# Nanobody substitutions against a *Limnobaculum* DUF596 protein

The surface that this nanobody covered in the models was a patchwork of helices, strands and loops, rich in aromatic and aliphatic side chains and flanked by acidic ones. It belongs to a DUF596 domain-containing protein from *Limnobaculum*, of which the sequence may represent one domain.

Target: MDQFSYDENRRIFFEVLERLIKENRLKLHKKGELFSNSLDEQLTNFHREFPKTKDEMQDGLWFYFDECPAEPVWVLEDGSLEWA

Starting nanobody: QVQLVESGGGSVQAGGSLRLSCAASGSTTSFRHLGWFRQAPGKEREGVAALNPETGKAYYANSVKGRFTVSLDNAKNTVYLQMNSLKPEDTALYYCAALPRGFGTYVFFLRIAYWGQGTQVTVSA

Co-folded model of the target and the binder:
Amino acid sequence: MDQFSYDENRRIFFEVLERLIKENRLKLHKKGELFSNSLDEQLTNFHREFPKTKDEMQDGLWFYFDECPAEPVWVLEDGSLEWA
Amino acid sequence: QVQLVESGGGSVQAGGSLRLSCAASGSTTSFRHLGWFRQAPGKEREGVAALNPETGKAYYANSVKGRFTVSLDNAKNTVYLQMNSLKPEDTALYYCAALPRGFGTYVFFLRIAYWGQGTQVTVSA
């Protein structure tokens, strides 16, 4: 993972994220509100806000800070949601 | 397997200070980051502060910059959060987290980490 360029890692992140959502393993929300728009729109919006440089990622901690526009919620085997 | 045990939570008046501690089992150099998250009532868990034990670089949420300091005592395998100038908005359950190496930083989105049980911080107006 650390052997790839920043751009390659970002591309891989979105490929894995799309797969998890299509497999109904994950949904996106912000502050408890699930996104209701299409998957393509959700991913396009997230990609638009995604940091363009490694430094802006703050060594990955950007995902935990309020600036990140999307948060995960896990879809459990029984279909219920596990909020992080 | 790692265990994280938080301590130091409590009640204080606005403007006060608290110091949280998190004792980790095993070497702290095994992790990409050691840090602190919090969850206020009715809200989602959010990142507060973390440091990379290899480089010593610390990272802070904008809401706590200048007020909170994260630090590490390698000899005690303990990460600290010094919280100064506390505000009622800082009231939350504070979690220690250890974020693993070897998966890249993007797994942080997926919340793949070792989590403590949490310690309550309450700040009165």

All structures were computed, and every verdict on binding was a prediction, never a measurement. Residues are numbered sequentially along each chain, without an antibody numbering scheme.

## L99W

The binder's Leu99, in CDR3, rested against target Tyr64. Here L99W kept predicted binding steady, and it was not retained. Tryptophan preserved the contact and added a hydrogen bond to Tyr64, while binder Tyr106 gained one to the backbone of target Asn9. Neither brought a clear advantage.

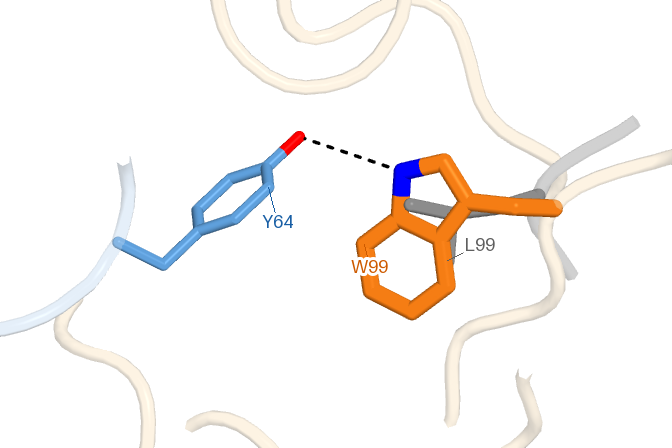
L99W beside target Tyr64, with the old side chain gray, the new one orange and target residues blue. Here and below, any dashes link polar atoms that lie close in one sampled model; the text follows the consensus of the predictions, so the two can differ.

## R32N

In CDR1, Arg32 formed a salt bridge with target Asp59. The R32N variant seemed, by prediction, to bind about as strongly as the starting design, which stayed in place. Asparagine made no lasting contact, so the bridge probably contributed little, as is common when water competes for charged groups.

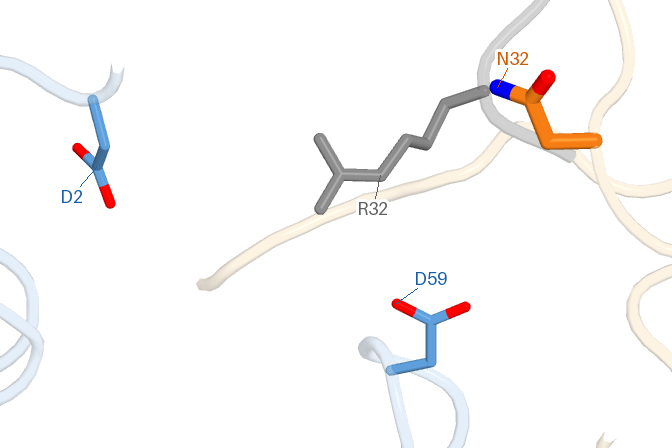
R32N with target Asp2 and Asp59.

## H33K/Y59H

CDR1's His33 hydrogen-bonded to target Asp59 and touched Leu61, while CDR2's Tyr59 lay against target Gln58, Asp59 and Leu61. Applied to the starting design, H33K/Y59H heavily disfavored predicted binding and was dropped. The variant could not be placed reliably on the target, leaving no contacts to interpret and no way to divide the blame.

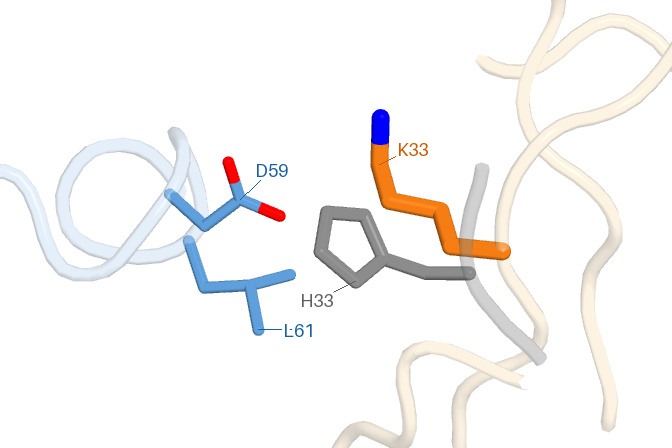
H33K near target Asp59 and Leu61, with the variant laid onto the earlier pose.

## Y59L

This variant changed only binder Tyr59, the ring covering target Gln58, Asp59 and Leu61. Here Y59L left computed binding about level and was not kept. Leucine retained Gln58 and Leu61 and reached target Phe65, although framework contacts with target Lys31 and Glu67 lapsed. A sizeable nonpolar side chain apparently sufficed, even without a ring.

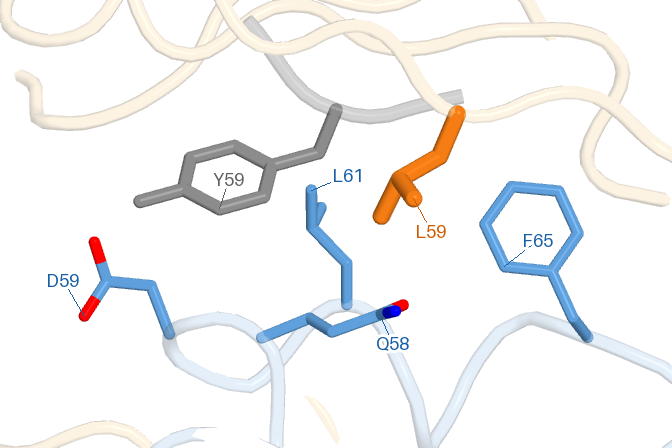
Y59L with target Gln58, Asp59, Leu61 and Phe65.

## G104P

Gly104 in CDR3 had no consistent partner on the target. The G104P variant was predicted to bind more strongly and became the best design so far. Proline met target Gly60, and binder Tyr59 reached target Phe65. Glycine allows many backbone shapes and proline few, so the substitution may have steadied the loop in a useful conformation.

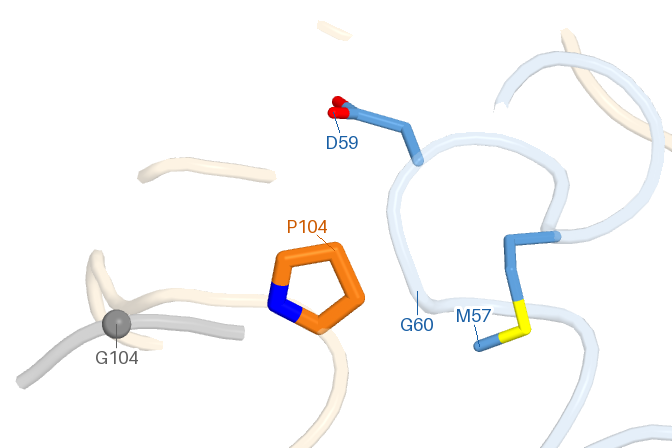
G104P with target Met57, Asp59 and Gly60, the old binder laid onto the new pose.

## A113V

Ala113, later in CDR3, also lacked a regular contact. Applied to the best design so far, A113V favored predicted binding and was carried forward. Valine reached target Tyr64, although binder Tyr59 lost its contact with target Phe65. The two extra methyl groups probably helped enclose Tyr64, a ring that several binder residues already shared.

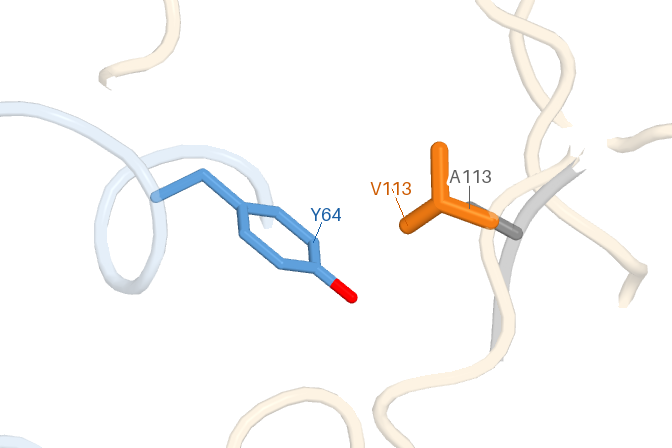
A113V beside target Tyr64.

## L99F

Binder Leu99 still leaned on target Tyr64. Here L99F lowered predicted binding, and leucine stayed. Phenylalanine touched both Tyr64 and target Leu61, but binder Phe108 lost contact with target Phe63, suggesting a disturbance further along the loop. Size alone was an unlikely explanation, since the larger tryptophan had been tolerated, albeit in the starting design.

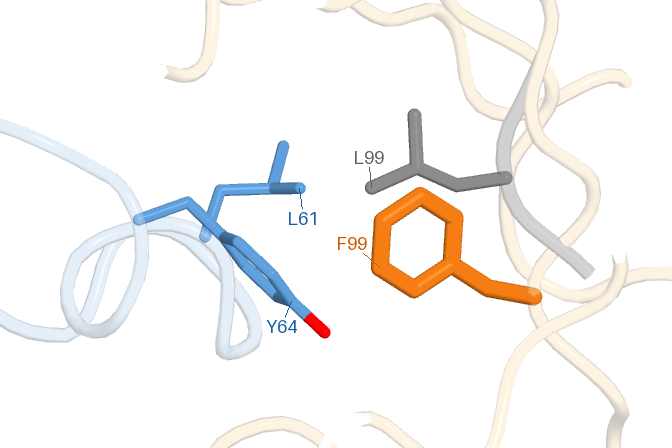
L99F with target Leu61 and Tyr64.

## T105L/Y106Q

At this stage CDR3's Thr105 touched target Asn9, and its neighbor Tyr106 only grazed target Ile12. The T105L/Y106Q variant appeared to bind more strongly in the prediction, and both substitutions were kept.

Leu105 nestled among target Tyr6, Asn9, Phe13, Phe50, Met57 and Phe63, while Gln106 found no stable partner. Binder Arg111 also gained a hydrogen bond to the backbone of target Phe63. Burying leucine in a largely aromatic pocket was a plausible source of the gain, but neither substitution was tested alone.

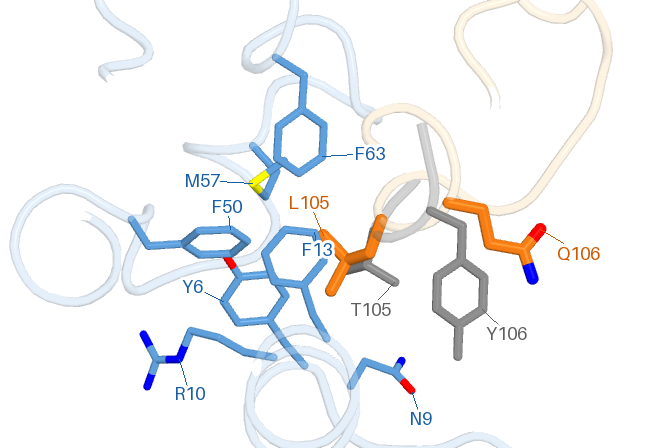
T105L/Y106Q with target Tyr6, Asn9, Arg10, Phe13, Phe50, Met57 and Phe63.

## P104L/F108V

Binder Pro104 now lay against target Asp59. Binder Phe108 occupied a pocket of target Phe13, Leu28, Phe46, Phe63, Glu71 and Pro72, where binder Phe109 had sat at the start. Applied to the best design so far, P104L/F108V strongly disfavored computed binding and was discarded.

Each new side chain touched only target Phe63, and binder Leu105 lost target Phe50. Valine was probably too small for the pocket, and removing proline may have loosened the loop, but the two effects could not be separated.

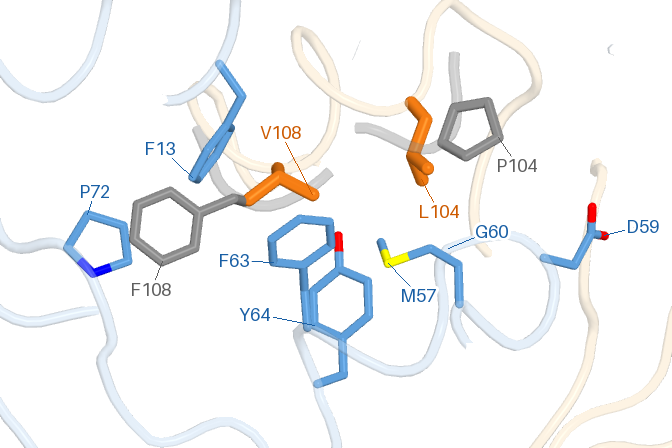
P104L/F108V with target Phe13, Met57, Asp59, Gly60, Phe63, Tyr64 and Pro72.

## Y59N

CDR2's Tyr59 continued to cover target Gln58, Asp59 and Leu61. Here Y59N sharply lowered predicted binding and was rejected. Asparagine still touched Gln58 and Leu61 and hydrogen-bonded to Asp59, but binder Arg32 and His33 lost their bonds to that aspartate. Given the earlier tolerance of leucine, the position seemed to need nonpolar bulk more than another polar bond.

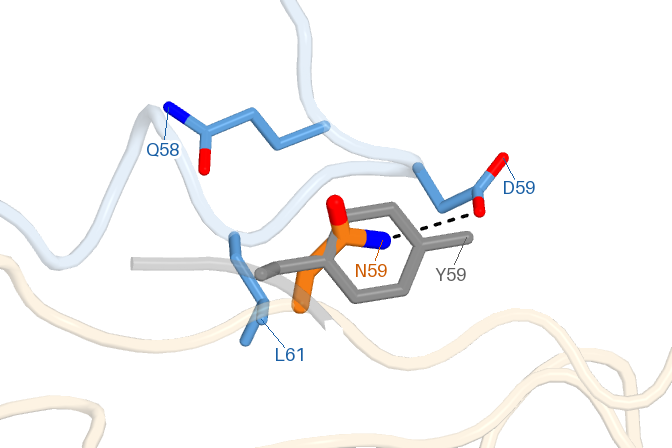
Y59N with target Gln58, Asp59 and Leu61.

## P104Q

This variant replaced only Pro104, the CDR3 residue beside target Asp59. It was predicted to bind far less strongly than the best design so far, so proline remained. Glutamine made no lasting contact and the binder shifted. Framework backbone hydrogen bonds to target Gln58 and Glu67 disappeared, and binder Arg32 came near the like-charged target Lys54. Such scattered effects fitted the idea that proline held the loop in shape.

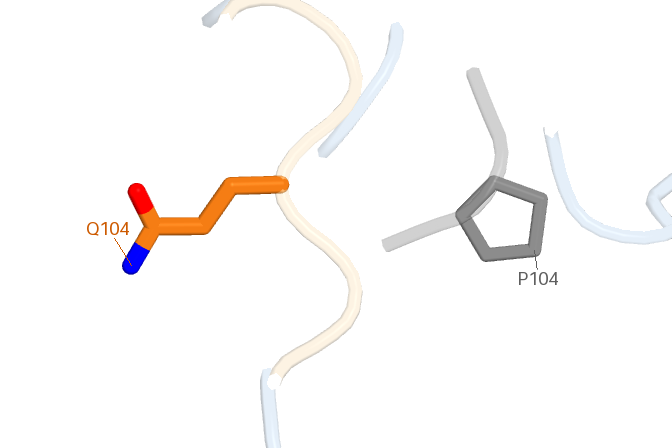
P104Q, with the old binder laid onto the new pose and no target residue near enough to draw.

## F108Y/R111G

Binder Phe108 filled the pocket around target Phe13 and Phe46, while binder Arg111 touched target Tyr64 and Pro72 and hydrogen-bonded to the backbone of Phe63. Applied together, F108Y/R111G disfavored predicted binding and were set aside.

Tyr108 lay outside the pocket, along target Asp59, Gly60, Phe63 and Tyr64, and binder Phe109 took over the contacts with target Leu28 and Phe46. Glycine replaced none of arginine's interactions. Either substitution could have caused the decline.

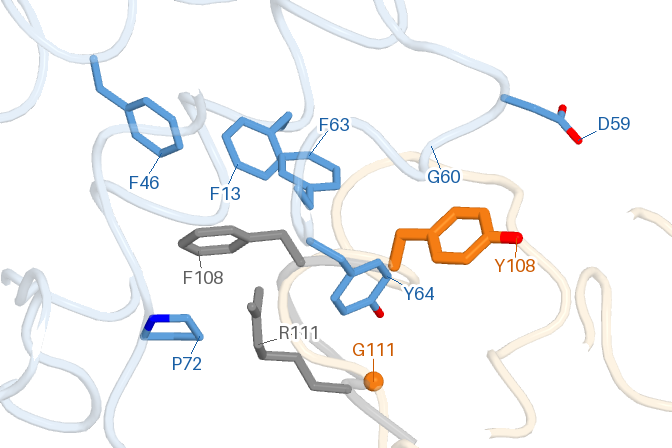
F108Y/R111G with target Phe13, Phe46, Asp59, Gly60, Phe63, Tyr64 and Pro72.

## K57F

Lys57 in CDR2 had no persistent contact with the target. Here K57F greatly lowered predicted binding, and lysine was kept. No dependable bound arrangement emerged, and the earlier contacts did not explain why.

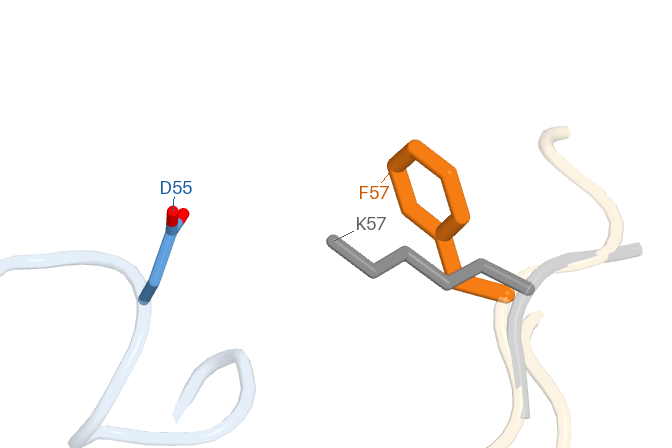
K57F near target Asp55, with the variant laid onto the earlier pose.

## F109L

CDR3's Phe109 covered a hydrophobic patch of target Phe13, Val16, Leu17, Leu20, Leu26 and Trp74. The F109L variant seemed to bind about as strongly as the best design so far in the model, and was not adopted. Leucine retained Leu20, Leu26 and Trp74 and formed a backbone hydrogen bond to Trp74, while binder Leu105 reached target Val16. These adjustments may have offset the smaller side chain.

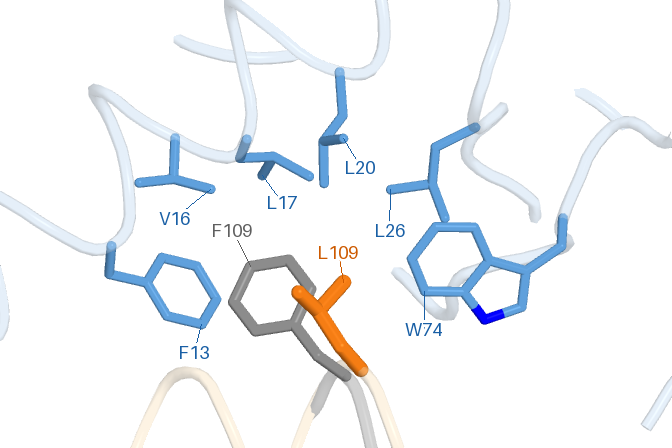
F109L with target Phe13, Val16, Leu17, Leu20, Leu26 and Trp74.

## L99I

Binder Leu99, still against target Tyr64, was exchanged for its isomer. Applied to the best design so far, L99I heavily disfavored predicted binding and was dropped. Isoleucine still touched Tyr64, but the binder moved and lost framework hydrogen bonds to target Gln58 and Glu67. Isoleucine branches closer to the backbone than leucine, phenylalanine or tryptophan, which may have distorted the base of CDR3.

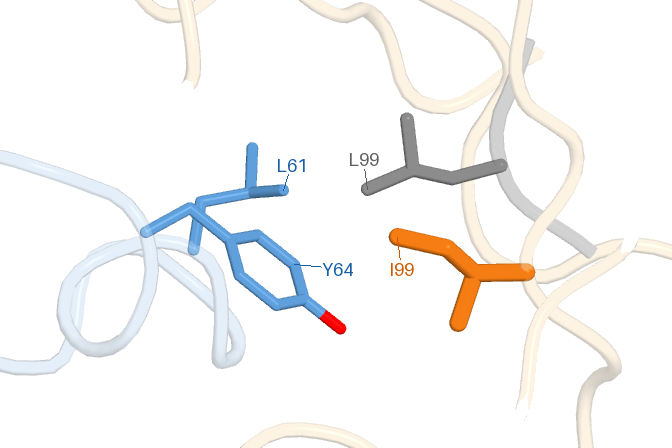
L99I with target Leu61 and Tyr64.

## F108I/F109L

These neighboring CDR3 phenylalanines held the pocket around target Phe46 and the patch around target Leu20, respectively. Here F108I/F109L cut computed binding sharply, and both rings were retained. Ile108 touched only target Phe63, while Leu109 touched target Phe13 and made a backbone hydrogen bond to Trp74. Because F109L alone had been neutral, the loss likely came from isoleucine failing to fill the pocket, or from removing both rings at once.

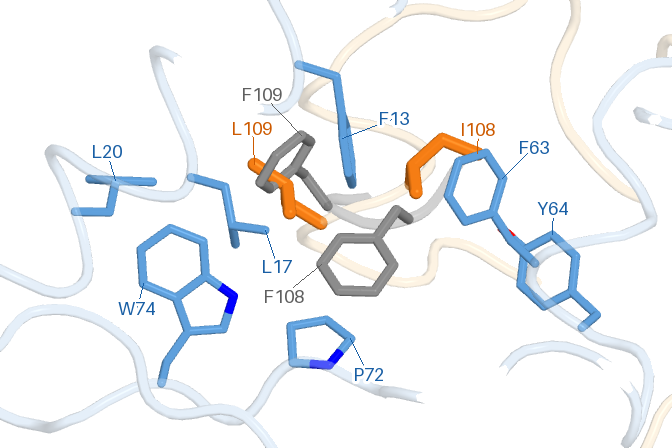
F108I/F109L with target Phe13, Leu17, Leu20, Phe63, Tyr64, Pro72 and Trp74.

## F108Y

This substitution added just a hydroxyl to binder Phe108, in its pocket among target Phe13, Leu28 and Phe46. The F108Y variant was predicted to bind less strongly and was not kept. The binder shifted, and tyrosine again settled outside the pocket, against target Gly60, Phe63 and Tyr64. Burying a hydroxyl among nonpolar side chains was probably costly. Tyrosine was thus enough to cause a decline without R111G.

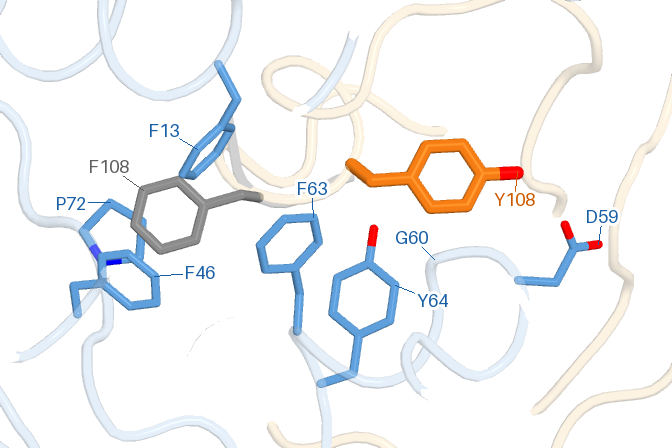
F108Y with target Phe13, Phe46, Asp59, Gly60, Phe63, Tyr64 and Pro72.

## What the predictions favored

The best design overall carried G104P/T105L/Y106Q/A113V, all in CDR3. Its interface was modelled with confidence, and its predicted binding was far better than at the start.

Final nanobody: QVQLVESGGGSVQAGGSLRLSCAASGSTTSFRHLGWFRQAPGKEREGVAALNPETGKAYYANSVKGRFTVSLDNAKNTVYLQMNSLKPEDTALYYCAALPRGFPLQVFFLRIVYWGQGTQVTVSA

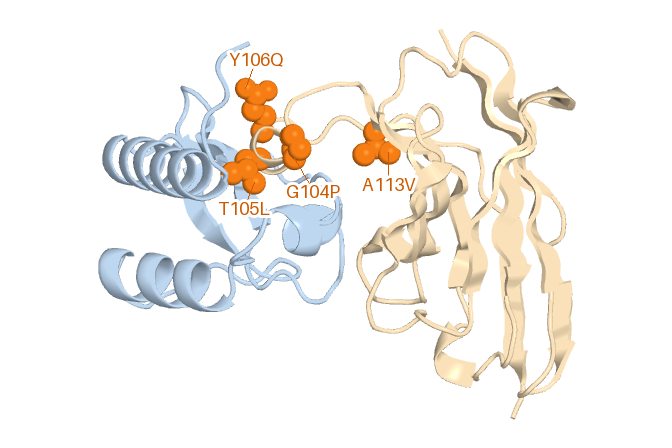
The final complex, with the target pale blue, the binder pale orange and side chains that differ from the start as orange spheres.

The predictions favored a well-shaped, hydrophobic CDR3. They preferred proline at binder position 104, leucine at 105 (tested only with Gln106) among target Tyr6, Phe50 and Met57, and phenylalanine at 108 in the pocket lined by target Phe13, Leu28 and Phe46. Position 109 accepted phenylalanine or leucine against target Leu20 and Trp74. Target Tyr64 was well served by binder Leu99 and Val113, alongside Phe37 and Arg111. Near target Leu61, the models supported tyrosine or leucine at binder position 59, with His33 left in place.

The substitutions to avoid, by these predictions, were glutamine at 104, tyrosine or probably a smaller branched residue at 108, isoleucine or phenylalanine at 99, asparagine at 59 and phenylalanine at 57. Overall, the modelled target rewarded a close nonpolar fit more reliably than added hydrogen bonds.